The starting design is an 82-residue helical minibinder that lies across a ricin B lectin domain-containing protein from Streptomyces. Every structure and effect described here is computed rather than measured.

Target sequence: MLATTAIADASPTSERSAGWQPQPGQTYQFSSRWSGRCLDVAGTGEFSNIRQWDCLRSSEQRWTFESAGGGYYYVHPVFDAGKCLDVDTRAQSGDYGGNVHLYHCWQGQNQMWRLDDIGDGWFSVIAHHNYKALDVDTRNGNINNANVHNWTYWGGNNQMWRISPA

Starting binder sequence: QISKEHFTEEELRETQRKIKKAFNKIARIMKEDGELTEEGFAVLVETYREAIAEVKDEDAKKRLQETLEEAIREFLEELAAE

Predicted complex (target, then binder):
Amino acid sequence: MLATTAIADASPTSERSAGWQPQPGQTYQFSSRWSGRCLDVAGTGEFSNIRQWDCLRSSEQRWTFESAGGGYYYVHPVFDAGKCLDVDTRAQSGDYGGNVHLYHCWQGQNQMWRLDDIGDGWFSVIAHHNYKALDVDTRNGNINNANVHNWTYWGGNNQMWRISPA
Amino acid sequence: QISKEHFTEEELRETQRKIKKAFNKIARIMKEDGELTEEGFAVLVETYREAIAEVKDEDAKKRLQETLEEAIREFLEELAAE
């Protein structure tokens, strides 16, 4: 009862406080704190995989943000506003929230991302449906084509992104 | 990653600190953004509980579970005091 009451009392209207936010119409790159490489999509169609790759300023590494309300955003590749950065939720277990890929936008919470300011110009990128992070898979080392997936936020550098005009 | 087969004491202390810091960061941002609902908080809590439940080192798992539950309790107590 007390815990439930405290949560209800502390959750008034959902208005995101001021701070840095992506601007409509502006194109951005995400660079990983861990590798210095950029968020990159390996193709343009449905289910195209998301990975890290040397920063090239290509259309596959440039993204726009569309407000989804509540401080969340849909993240679109610049070449197709009908596609969204999307968590494939079919295979989840423990820390693993699923792979991250390109998928048509349908307003699912697994396509809604919050940019949490973690200091010194770095952000975590948190999925709405499970509060897990956009995460570079480090198991094979710092290489091009290392996968990007959805993983419990633990505050590692591979979950920290610099988001800058591109 | 917290799925290690065995933790040293140093690794466990570091992981405990990371759990508290990460959980509190997300929960406080949800609160600041007006997104801290009963349902949202339950999802956040379950996300961390599920991650810890898959830790292979049974002693580490128990201690990490205790750390998470303490962080949850402390957050809720602080919230109730506001």

The binder's first helix runs along the target's Arg114, Asp116, Ile118, Tyr131, Tyr153 and Trp154, presenting Ala22, Lys25, Ile26, Ile29 and Met30. Its second helix brings Thr47, Tyr48 and Ala51 to a neighbouring patch that includes the target's Asp95, Lys132 and Thr152. The third helix rests on the target's N-terminal segment. Each variant is built on the incumbent, the best design up to that point, and compared with it.

E32Q, applied to this binder, yields a far looser predicted binder of the target. The binder's Glu32, in the first helix, has no persistent target contact in the starting model, and the variant cannot be placed on the target with confidence. Glutamine keeps the shape but removes the negative charge, so an electrostatic cause is possible, though the contacts do not establish one. Glu32 stays.

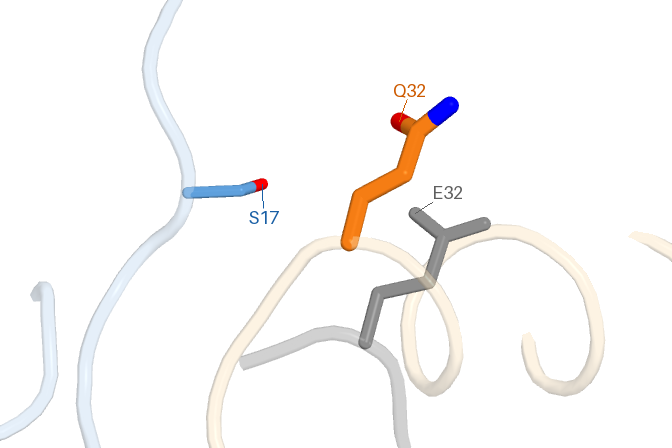
E32Q overlaid on the earlier design's pose near the target's Ser17, with the old side chain gray, the new one orange and target residues blue. Dashes in these pictures mark polar contacts in a single prediction; the text follows the consensus of the predictions, so the two can differ.

A51V seems to diminish predicted affinity sharply. The binder's Ala51, in the second helix, sits against the target's Asp95, Thr152 and Trp154, and with valine there the model finds no reliable binding arrangement. Two extra methyl groups may be hard to accommodate in this starting pose, but there is no dependable structure to confirm it. Alanine is retained.

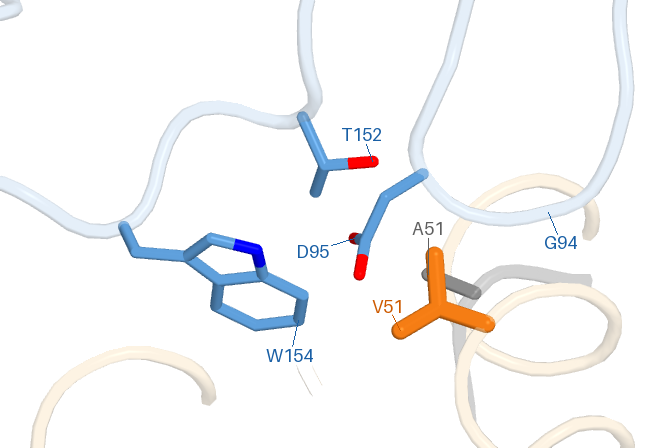
A51V overlaid on the earlier design's pose, with the target's Gly94, Asp95, Thr152 and Trp154.

Relative to the incumbent, I26F makes the design a much poorer predicted binder. The binder's Ile26 lies against the target's Tyr131 and Tyr153, whereas phenylalanine loses both rings and meets Ile126 instead. Both side chains are hydrophobic, which suggests that shape matters here and that a compact, branched group suits the space better than a flat ring. The substitution is dropped.

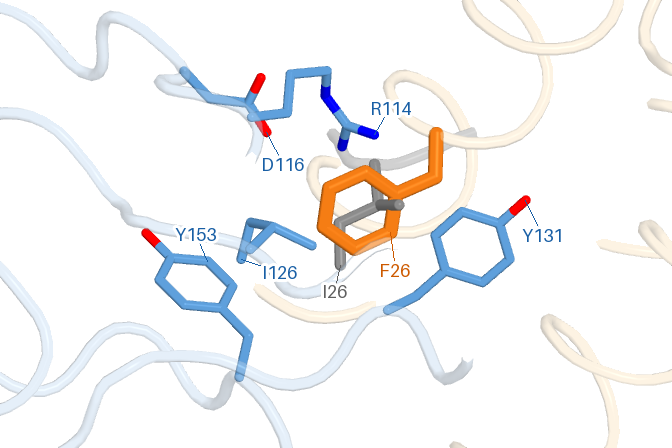
I26F beside the target's Arg114, Asp116, Ile126, Tyr131 and Tyr153.

With E35A, the binder is predicted to grip the target far better. Glu35, in the loop after the binder's first helix, touches the target's Gly70 and Tyr72 without forming a salt bridge. Alanine rests on the target's Tyr131 instead, and the whole pose shifts. The binder's Ile29 also reaches Tyr131, while its Val43 leaves Asn130 and Tyr131. Its Lys25 exchanges a hydrogen bond to the target's Asp117 backbone for a salt bridge with Asp116 and contact with Tyr153. Removing a long, unpaired acid plausibly lets the binder settle more favorably around Tyr131. This variant becomes the incumbent.

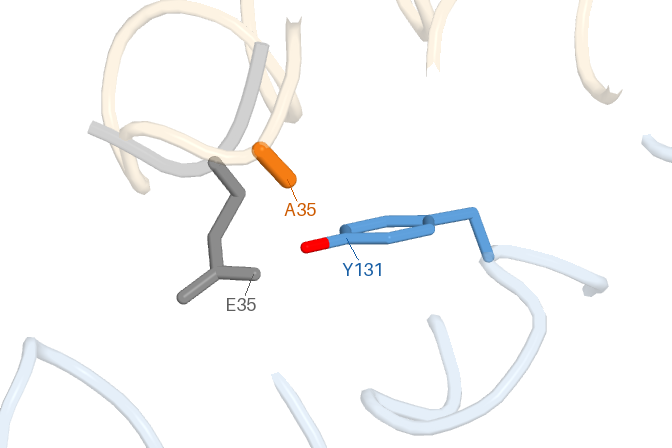
E35A and the target's Tyr131, with the old binder overlaid on the new pose.

Y48E yields a much looser binder in the prediction. The binder's Tyr48, in the second helix, lies against the target's Thr152 and Trp154 and hydrogen-bonds to the backbone of Tyr153. Glutamate only grazes Thr152 and Tyr153. The binder's Ile19 and Ala51 also lose Trp154, and its Glu54 comes close to the target's similarly charged Asp95. A likely cost is the placement of a carboxylate, which prefers water or a positive partner, against an uncharged surface. Tyr48 stays.

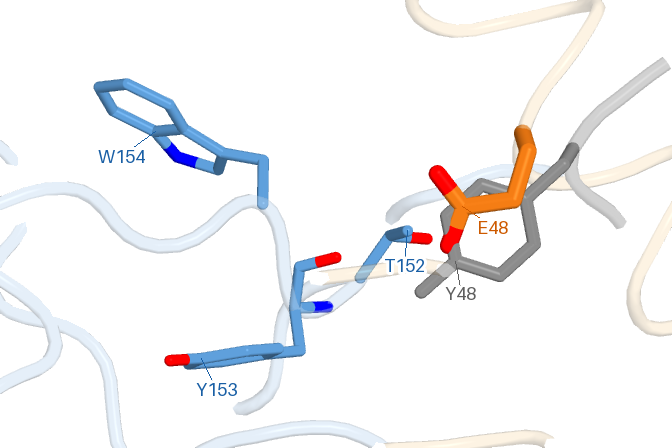
Y48E with the target's Thr152, Tyr153 and Trp154.

A22F appears to lower modelled affinity a great deal. The binder's Ala22 sits against the target's Tyr153 and Trp154, and phenylalanine keeps both while adding Gly155. One helical turn away, however, the binder's Ile26 loses Tyr153 and touches Tyr131 instead. The large ring may disturb the seating of the first helix by more than its added contact is worth. The incumbent is unchanged.

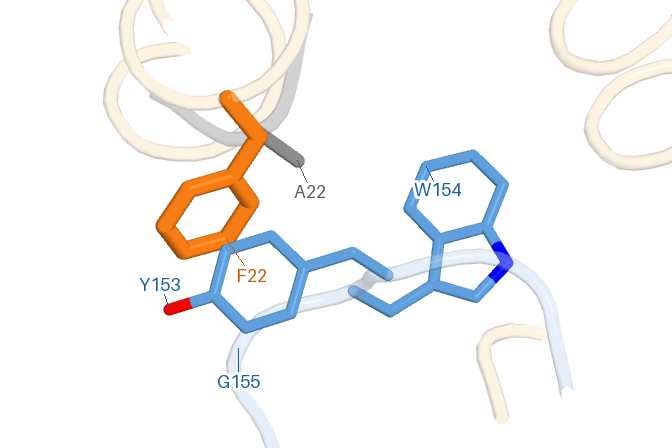
A22F against the target's Tyr153, Trp154 and Gly155.

Compared with the incumbent, K25M makes the design a better predicted binder. The binder's Lys25 has a salt bridge with the target's Asp116 and leans on Tyr153. Methionine gives up the salt bridge, keeps Tyr153 and adds the target's Ile126. A flexible nonpolar chain probably suits these two hydrophobic neighbours, and a surface salt bridge can be worth little once the cost of stripping water from its charges is paid. Met25 is carried forward alongside Ala35.

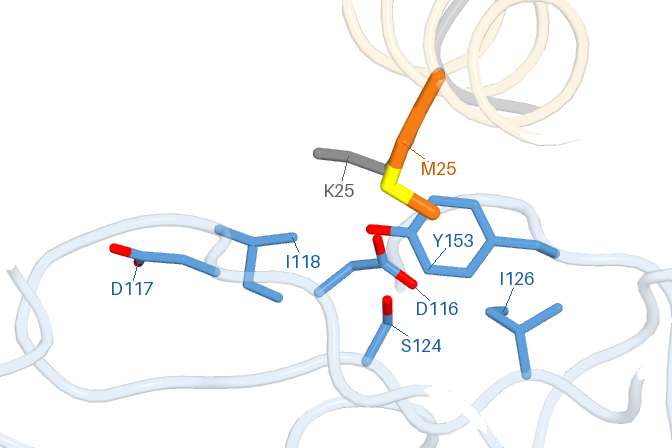
K25M among the target's Asp116, Asp117, Ile118, Ser124, Ile126 and Tyr153.

With T47S, the modelled grip on the target improves. In the incumbent, the binder's Thr47 presses against the target's Thr152, while serine only brushes Gly94, Asp95, Lys132 and Thr152. The gains lie nearby: the binder's Tyr48 comes against Tyr153, and its Glu50 meets Gly94 and hydrogen-bonds to the Asp95 backbone. In exchange, its Ile19 and Tyr48 lose Trp154, and its Met25 loses Ile126. Removing one methyl group may let the second helix sit more comfortably on the target's loops. Ser47 joins the incumbent.

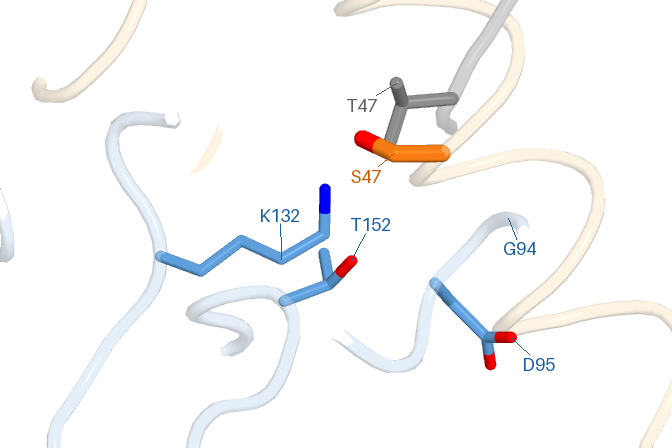
T47S near the target's Gly94, Asp95, Lys132 and Thr152.

I26F, applied to the binder that now carries three substitutions, yields a far looser predicted binder. Here the binder's Ile26 touches the target's Ile126 and Tyr153, and phenylalanine keeps both. Elsewhere, the binder's Lys18 gains a hydrogen bond to the Gly155 backbone, but its Glu50 loses its hold on Asp95 and its Ala51 leaves Thr152. The ring seems to fit only at the expense of the second helix. With the same outcome in two backgrounds, Ile26 remains.

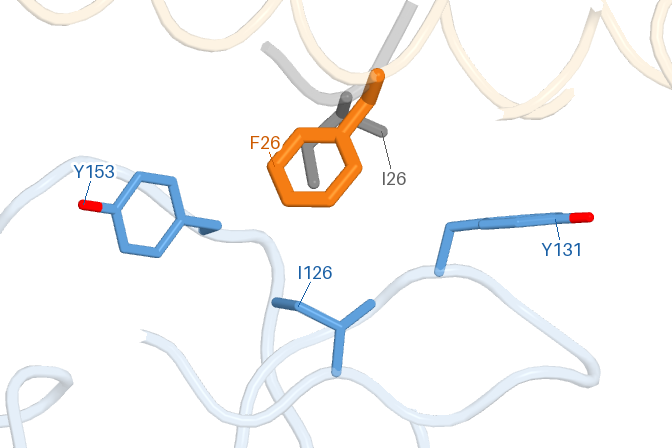
I26F with the target's Ile126, Tyr131 and Tyr153.

Y48N seems to leave predicted affinity essentially intact. The binder's Tyr48 now rests on the target's Thr152 and Tyr153 and hydrogen-bonds to the latter's backbone, whereas asparagine makes only glancing contact with either. The ring and its hydrogen bond therefore look dispensable in this design. That points to charge as the trouble with Y48E, although the comparison is imperfect because that variant lacked Met25 and Ser47. With no gain, tyrosine stays.

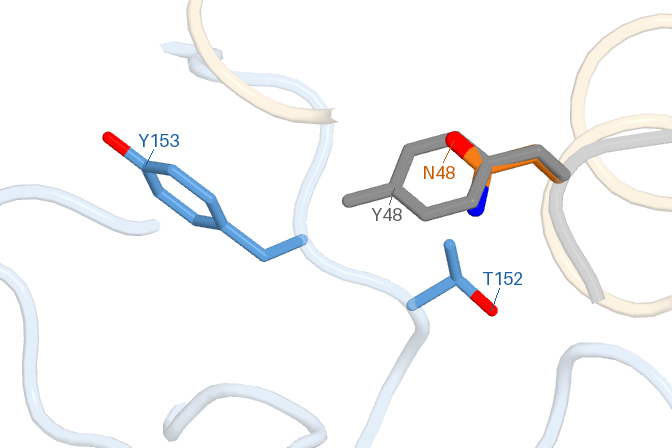
Y48N beside the target's Thr152 and Tyr153.

Relative to the incumbent, I26H makes the design a far poorer binder by prediction. Where the binder's Ile26 meets the target's Ile126 and Tyr153, histidine touches Asp116, Tyr131 and Tyr153 and hydrogen-bonds to Ser124. The pose shifts, bringing the binder's Ile19 to Trp154, its Met25 to Ile118 and its Ile29 to Asp116. But Ile29 loses Tyr131, and the binder's Asp33 loses its contact and hydrogen bond with Tyr72. As with phenylalanine, a ring here appears to unsettle the wider interface, and the new hydrogen bond does not compensate. Isoleucine is kept.

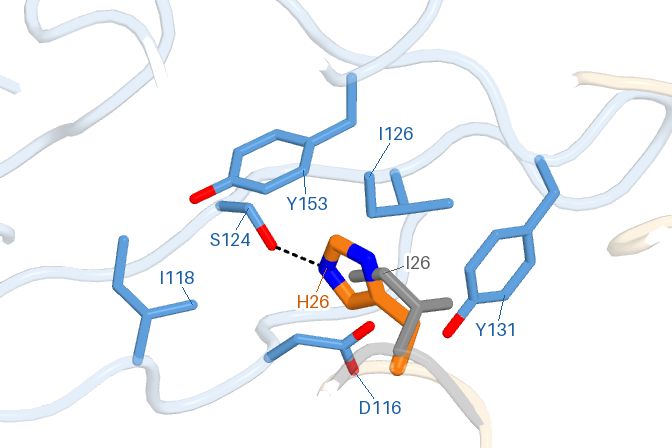
I26H with the target's Asp116, Ile118, Ser124, Ile126, Tyr131 and Tyr153, the old binder overlaid on the new pose.

With M30I, the binder is expected to grip the target far worse. Both methionine and isoleucine at this first-helix position touch the target's Tyr131. The binder's Met25 regains Ile126, but its Ala35 loses Tyr131, and its Glu50 and Ala51 come away from Asp95. Isoleucine branches close to the backbone and may be unable to adapt to the tyrosine as methionine does, with effects that spread to both helices. Met30 stays.

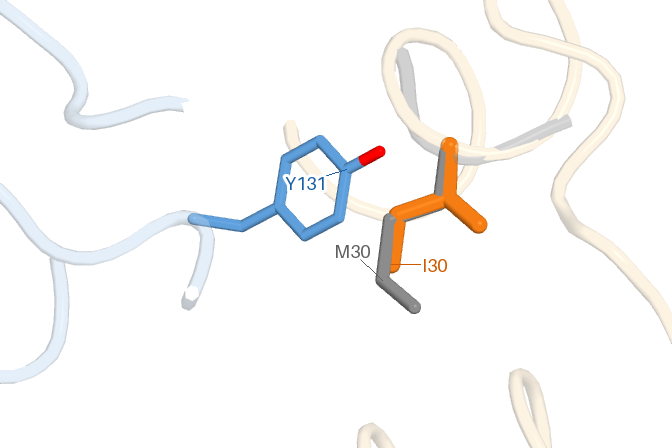
M30I against the target's Tyr131.

Q1M yields a binder predicted to be on a par with the incumbent. The binder's N-terminal Gln1 touches the target's Arg139, while methionine just skims Trp154. A chain end is usually mobile, so neither contact is likely to contribute much. The substitution is not adopted.

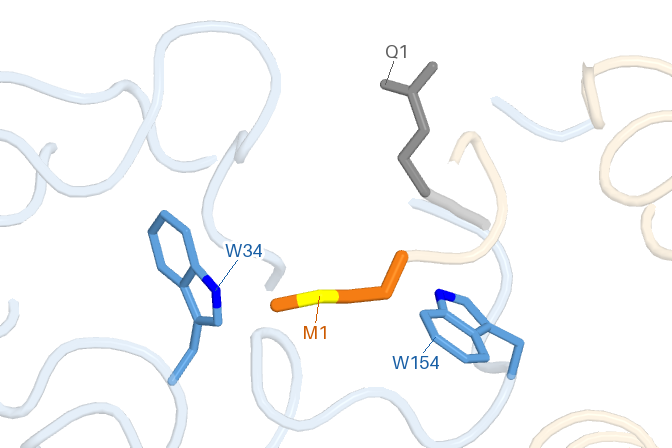
Q1M with the target's Trp34 and Trp154, the old binder overlaid on the new pose.

K21L appears to leave computed affinity about where it is. Neither lysine nor leucine at this position in the binder's first helix keeps a lasting target contact, and the binder's Thr15 reaches Trp154 without evident benefit. Added hydrophobicity presumably offers little where there is no surface to cover. Lys21 remains.

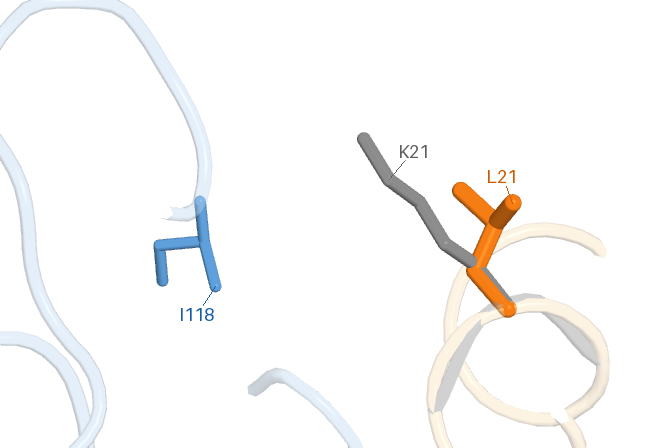
K21L and the target's Ile118.

Relative to the incumbent, A51V leaves the design an equivalent predicted binder. Valine keeps the contacts that the binder's Ala51 makes with the target's Asp95 and Thr152, and adds Trp154. The same substitution is very damaging in the starting design, where alanine already touches Trp154, so the changes since then may have made room for it. Which of them is responsible is not isolated. Alanine stays.

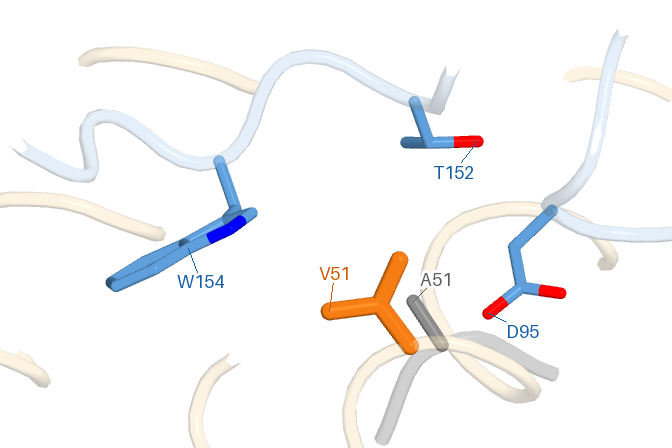
A51V with the target's Asp95, Thr152 and Trp154.

The best design overall carries K25M, E35A and T47S. It is predicted to bind far better than the start, with a confidently modelled interface.

Final binder sequence: QISKEHFTEEELRETQRKIKKAFNMIARIMKEDGALTEEGFAVLVESYREAIAEVKDEDAKKRLQETLEEAIREFLEELAAE

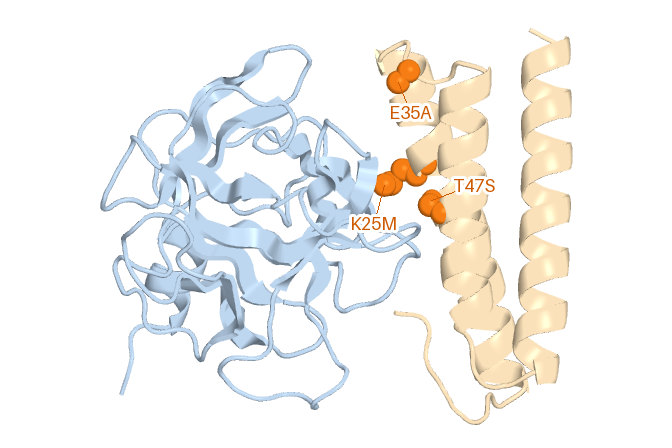
The final complex, with the target pale blue, the binder pale orange and the side chains that differ from the start as orange spheres.

The predictions favor a binder that fits modest nonpolar side chains around the target's Ile126, Tyr131, Tyr153 and Trp154. On the binder, that means alanine at 22, methionine at 25 and 30, isoleucine at 26 and alanine at 35, with Ile29 also covering Tyr131. Polar contacts border this core in the final model: the binder's Asp33 hydrogen-bonds to the target's Tyr72 and Tyr131, and its Glu32 forms a salt bridge with Arg114, a further reason to keep that acid.

Along the second helix, the predictions favor serine over threonine at 47 and an uncharged residue at 48, facing the target's Thr152 and Tyr153. Alanine is the safer choice at 51, since valine is tolerated in only one of two backgrounds. They disfavor rings at 22 and 26, isoleucine at 30, and glutamate at 35 or 48, while the hydrophobic substitutions at 1 and 21 make little difference. On this surface, a side chain that lets both helices settle tends to fare better than one that simply adds contacts of its own.